Single changes in a nanobody against signal peptidase I

The target is signal peptidase I from Ruminococcus.

Target sequence, possibly one domain of the protein: MFVFTFAVNLVRVDGISMEDTLFDNDRLIIRSLFYKPKNGDIVVCSSDALGELIIKRVIALGGQHVMIDYEAGTVSVDGEVCDEPFLKYHALNDSDSFDKTFYKPEKGVYEYDVPEGYVFLMGDNRDHSNDSRRFGAVSENAVIGKAVFRFYSERAKTGKIK

Starting nanobody, numbered sequentially along the chain: QWQLVESGGGLVQAGGSLRLSCTASGFTFRIAAMGWYRQTAGNEREWVALITDYGYAFYADSVKGRFTISRDNAKNTVYLQMNSLKPEDTAVYYCTAYVLGDDGLIDQYWGQGTPVTVSS

In silico complex, binder last:
Amino acid sequence: MFVFTFAVNLVRVDGISMEDTLFDNDRLIIRSLFYKPKNGDIVVCSSDALGELIIKRVIALGGQHVMIDYEAGTVSVDGEVCDEPFLKYHALNDSDSFDKTFYKPEKGVYEYDVPEGYVFLMGDNRDHSNDSRRFGAVSENAVIGKAVFRFYSERAKTGKIK
Amino acid sequence: QWQLVESGGGLVQAGGSLRLSCTASGFTFRIAAMGWYRQTAGNEREWVALITDYGYAFYADSVKGRFTISRDNAKNTVYLQMNSLKPEDTAVYYCTAYVLGDDGLIDQYWGQGTPVTVSS
């Protein structure tokens, strides 16, 4: 049977990778019906790499090019630097957790060409997120839906999630 | 225009039970998530329970095991069965709906509230 996701699903945030956008134990409404991923959306995905559900931000879509400049502290998609107002801090910390195939130390940048039908995901808590910088882009088929509403939080107000 | 109408509130002794109802109109109930919040004087509304369009239910820790949310799509109605009531359950209970808007975002609709008083 197709896992026909009716209009909504619910999830509990487990972890800190999306702070300060989402906090641990936040409870969210996930829009699944007719959802197509868009840049900047916060999505829930099944992750084969981690064996669990993950929640991250869509940085880039299939066919786009991601560049992370660790000197400048910027993320660019198709050559345009992204305005990232949701960040508390910029990622300045390259690490062993990143896929070294795509990190070019001689240039000080990470670059990734997103395959068609895939999305490139990053946590908003950039230095505390296990995401596409480590395990690459995720198939759009693994995307369950978009986080659109926080209905419970110990630390934040409930309401729409942008 | 949409409408949410709560009923079933009242005065009850601790240990007792009440069943709240909320009847909806003006939106497609079958695909909306429905829920209950409650509010005590001087505080923000507190989430109590939520049920998805396909019937999966979620509860706040403070009510888990005592409260049951359910829905009847034929009657456009959501219920909150409240058992083993405690004085701290005293609040105004609000029905809410999470409705997918034309812009693809979720709008939250609210009922007027139904008061529940649990005496010790």

All structures and statements about binding here come from predictions of the interface, and none has been checked by experiment.

1. I31A, in the nanobody's CDR1, leaves predicted binding about the same. Ile31 only grazes target Ala7, and alanine has no steady partner. Binder Asp53 and Tyr54 lose their hydrogen bonds, while binder Leu105 gains contact with target Lys160. The starting nanobody remains the working design.

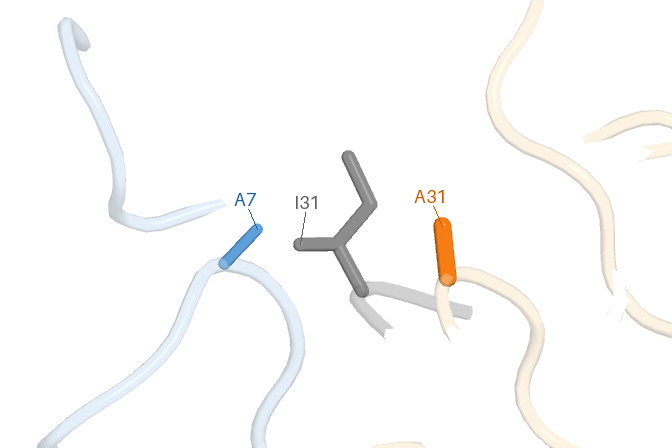
I31A near target Ala7, with the old side chain gray, the new one orange and the target blue. Throughout, dashed lines are the polar contacts of just the one model drawn; the text follows the consensus of the predictions, so the two can differ.

2. D53K, in CDR2, is predicted to weaken binding. Asp53 rests against target Phe6 and Ala7 and hydrogen-bonds to the Ala7 backbone. The lysine mutant cannot be placed reliably, so a poor fit of its long, positive side chain is only an inference.

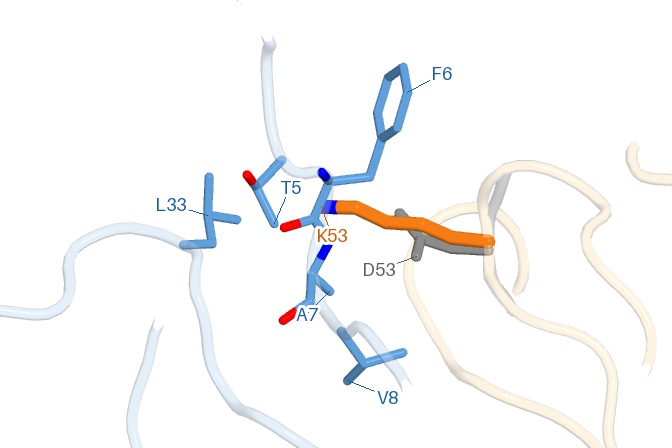
D53K laid onto the working design's pose, beside target Phe6, Ala7 and Val8.

3. I31T makes little difference to predicted binding and is set aside. Like alanine, threonine gives up the faint contact with target Ala7. New CDR3 contacts, including a salt bridge from binder Asp103 to target Lys160, bring no net benefit.

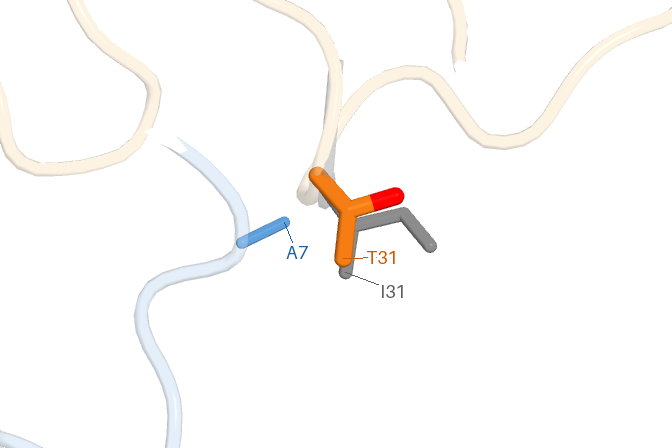
I31T beside target Ala7.

4. With Y98R, in CDR3, predicted binding is far weaker. Tyr98 lies against Ile29 and Phe149, two hydrophobic residues on the target's strands, whereas the mutant has no dependable pose. Replacing an aromatic ring with a charge is probably costly on such a nonpolar surface.

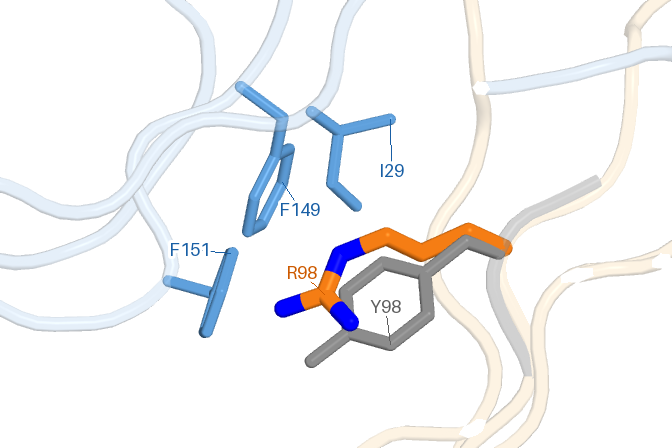
Y98R laid onto the working design's pose, with target Ile29, Phe149 and Phe151.

5. The D53P mutant is predicted to bind about as well as the working design, which stays as it is. Proline makes no lasting target contact, and neighboring binder Tyr54 loses its hydrogen bond to target Asn9. Aspartate's contacts thus seem dispensable here, suggesting that lysine brings a problem of its own.

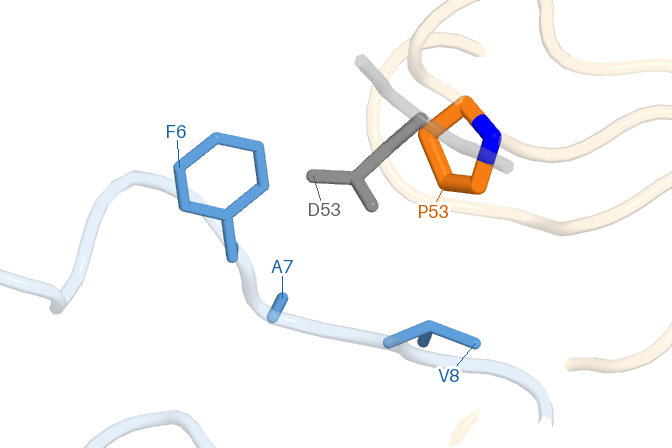
D53P with target Phe6, Ala7 and Val8.

6. I106L, in CDR3, has no clear effect on predicted binding and is not kept. Isoleucine touches target Val148, and leucine also reaches Ile29 and Phe149. This broader packing and other gains may be offset by the hydrogen bonds lost at binder Asp53, Tyr54 and Tyr59.

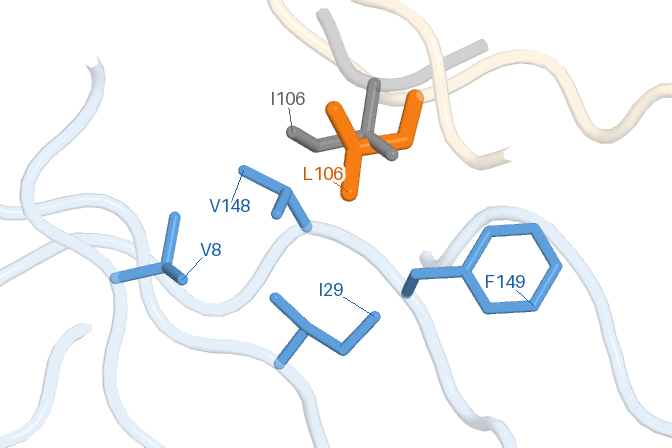
I106L among target Val8, Ile29, Val148 and Phe149.

7. Predicted binding holds level with Y59W, in CDR2. The backbone of Tyr59 hydrogen-bonds to target Arg27, which tryptophan merely brushes. That bond apparently contributes little, and the larger ring finds no firm contact, so tyrosine stays.

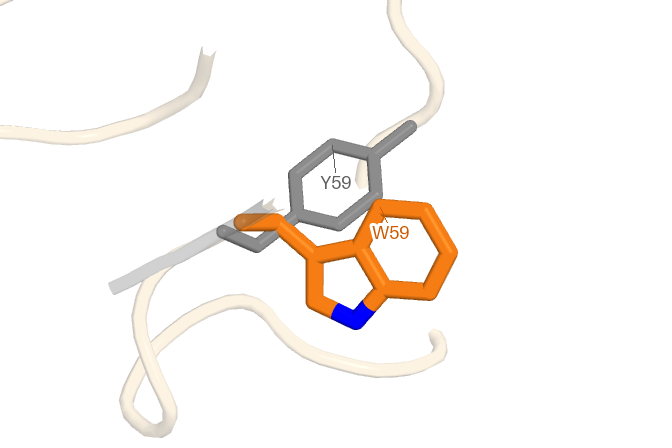
Y59W, with no target residue close enough to be drawn.

8. I31M is predicted to bind much like the working design. Methionine skims target Ala7 just as isoleucine does. With alanine and threonine also tolerated, this position seems to make few demands, and Ile31 is retained.

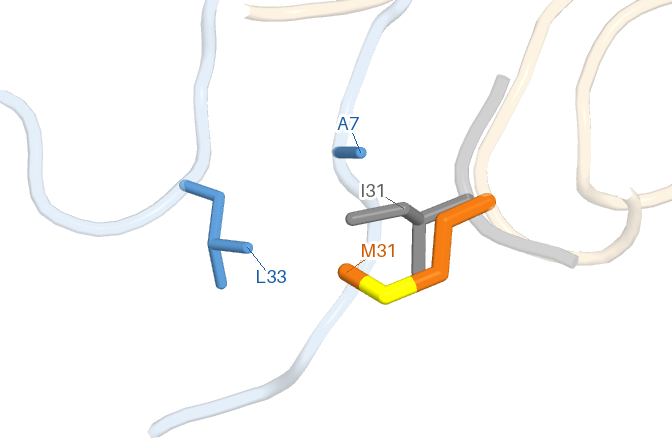
I31M near target Ala7 and Leu33.

9. Y54R, in CDR2, leaves predicted binding essentially unchanged and is not adopted. Tyr54 leans on target Phe6 and hydrogen-bonds to Asn9, while arginine holds on to neither. Binder Leu100 picks up contact with Phe6, which may compensate.

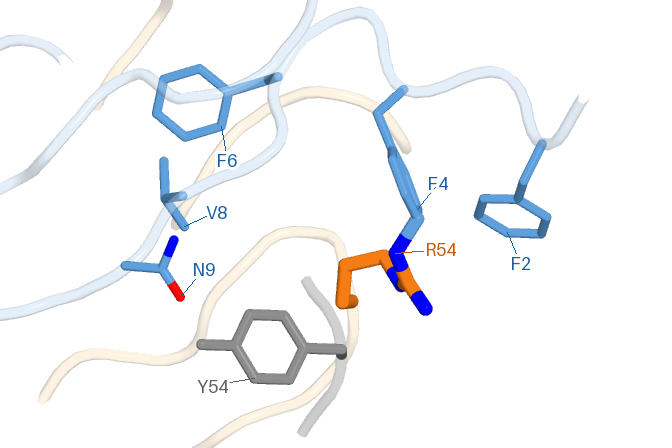
Y54R with target residues including Phe6, Val8 and Asn9.

10. G104Q, in CDR3, is predicted to strengthen binding. Glycine offers a backbone hydrogen bond to target Arg31. Glutamine reaches a target loop, lying against Tyr35 and hydrogen-bonding to the Lys36 backbone, while the backbone of binder Gly101 takes up Arg31. The gain plausibly comes from adding an anchor while keeping Arg31 engaged. This mutant becomes the working design.

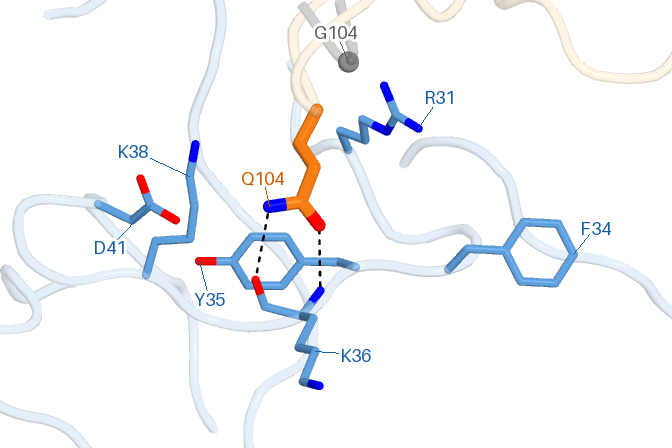
G104Q with target residues including Arg31, Tyr35 and Lys36.

11. The T52R mutant, altered in CDR2, is predicted to bind far more weakly than the new working design. Thr52 sits against Leu10 on a target strand, and no reliable pose emerges with arginine. The site may lack room for a long, charged side chain.

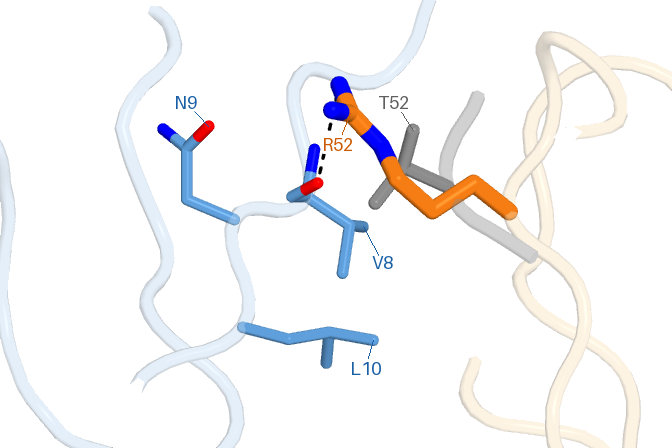
T52R beside target Val8, Asn9 and Leu10.

12. Y98F makes predicted binding much stronger and joins G104Q in the working design. Phenylalanine meets the same target residues as tyrosine, Ile29 and Phe149, so the contacts alone do not explain the gain. Removing the hydroxyl may spare the cost of burying a polar group, a reading that also fits arginine's result here.

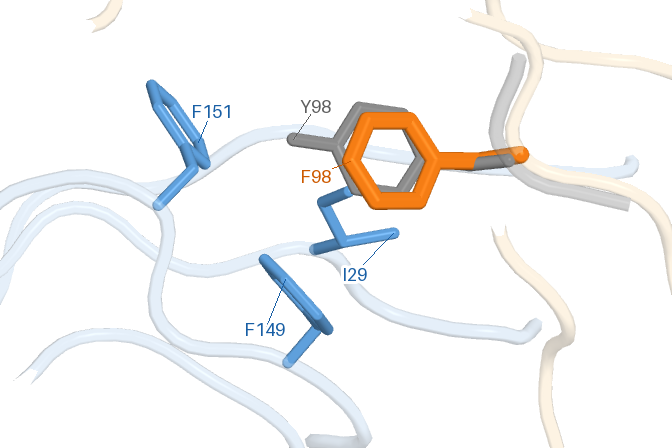
Y98F with target Ile29, Phe149 and Phe151.

13. With D53W, the nanobody is predicted to bind far worse. In the working design, Asp53 hydrogen-bonds to the backbone of target Ala7 and Val8. Tryptophan rests on target Phe6 instead, the pose shifts, and binder Ile31 and Ala33 lose their packing. Alongside the lysine and proline mutants, this suggests that large side chains fit poorly here.

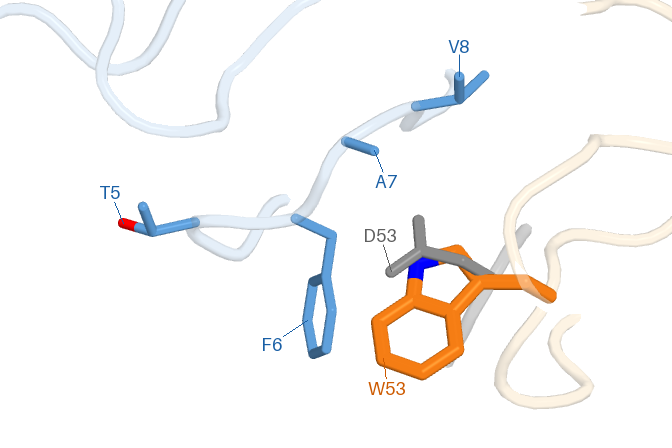
D53W beside target Thr5, Phe6, Ala7 and Val8.

14. L105E, in CDR3, is predicted to weaken binding. The Leu105 backbone hydrogen-bonds to target Arg31, whereas glutamate makes only glancing contact with target Lys160, despite their opposite charges. Binder Gly101 also loses its bond to Arg31, and binder Leu100 parts from target Leu33. The change may unsettle how the CDR3 loop sits.

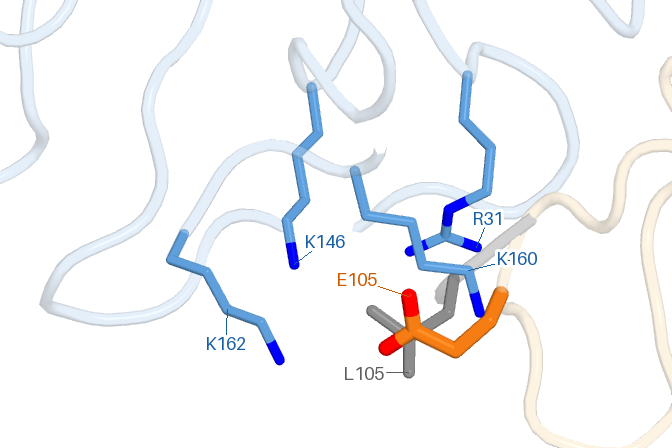
L105E with target Arg31, Lys146, Lys160 and Lys162.

15. The F58M mutant, changed in CDR2, is predicted to bind more tightly and becomes the working design. Methionine keeps phenylalanine's contacts with Leu10 and Val11 on a target strand, and binder Tyr56 now reaches Leu10 too. A flexible hydrophobic chain may let these neighbors settle more closely than a rigid ring does.

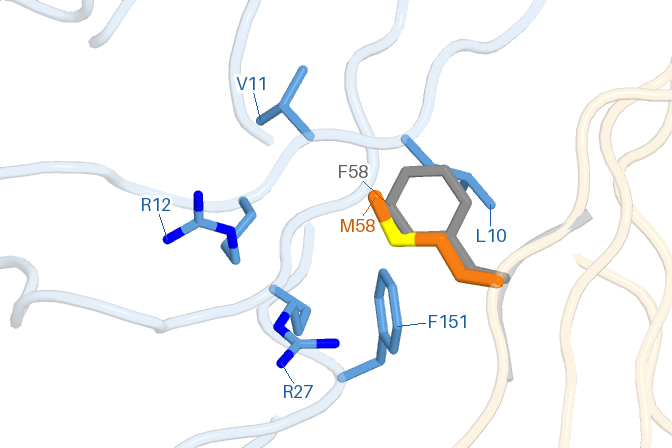
F58M with target residues including Leu10 and Val11.

16. Predicted binding is weaker with Q104G, which puts glycine back. The packing against target Tyr35 and the bond to the Lys36 backbone disappear, leaving faint contacts with target Arg31 and Val148. Binder Ala33 and Asp53 lose contacts as well. This supports an anchoring role for glutamine, which stays.

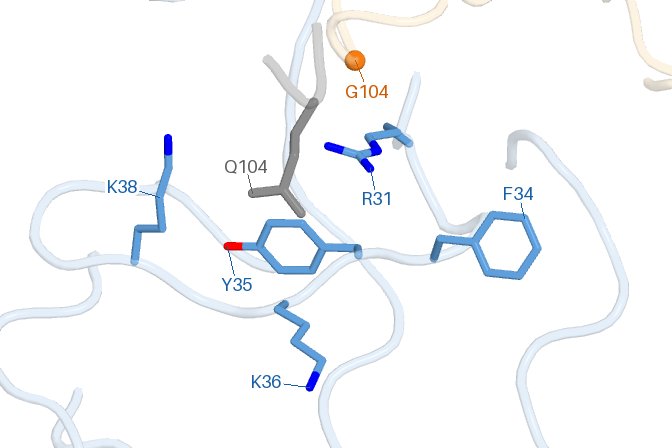
Q104G with target residues including Arg31, Tyr35 and Lys36.

17. L50V, in CDR2, is predicted to bind worse. Leu50 spans Leu10, Ile29 and Phe151 on the target's strands, and the shorter valine no longer reaches Ile29. Both side chains are hydrophobic, so reach seems to be what matters.

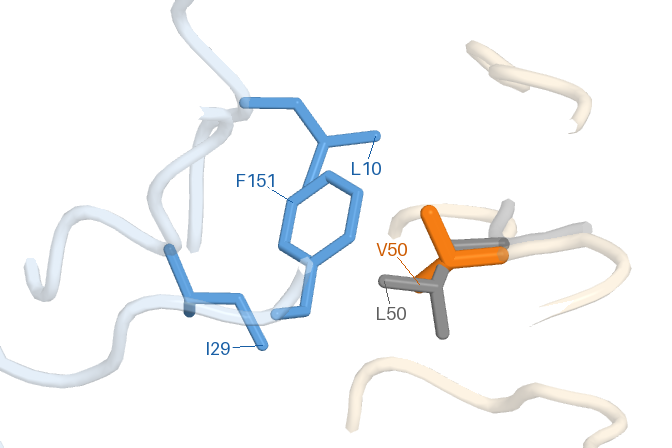
L50V with target Leu10, Ile29 and Phe151.

The best design of the series carries F58M+Y98F+G104Q. Its interface is modelled with confidence, and it is predicted to bind far more tightly than the starting nanobody.

Final sequence: QWQLVESGGGLVQAGGSLRLSCTASGFTFRIAAMGWYRQTAGNEREWVALITDYGYAMYADSVKGRFTISRDNAKNTVYLQMNSLKPEDTAVYYCTAFVLGDDQLIDQYWGQGTPVTVSS

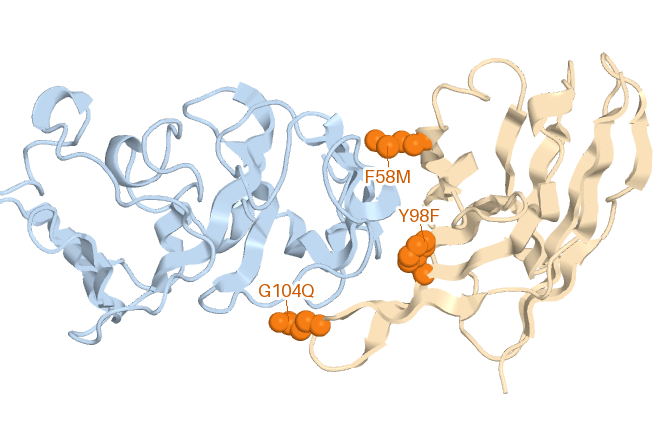
The final complex, with the target pale blue, the binder pale orange and the side chains that differ from the start as orange spheres.

Against this target, the predictions favor nonpolar side chains over the hydrophobic strands. Binder position 98 does best with an aromatic ring lacking a hydroxyl, facing target Ile29 and Phe149. Position 50 prefers leucine's reach, and position 58 prefers methionine to phenylalanine against target Leu10 and Val11. Binder Trp47 and Ile106 extend this packing, although Trp47 is never varied and leucine serves about as well at 106.

Around that patch, the predictions favor glutamine at binder position 104, reaching target Tyr35 and the Lys36 backbone, and a CDR3 that keeps its backbone hydrogen bonds to target Arg31. Compact residues appear to suit binder positions 52 and 53, while 31, 54 and 59 tolerate the replacements tried. The changes to avoid are arginine at 52 or 98, lysine or tryptophan at 53, glutamate at 105, and shortening to valine at 50 or glycine at 104.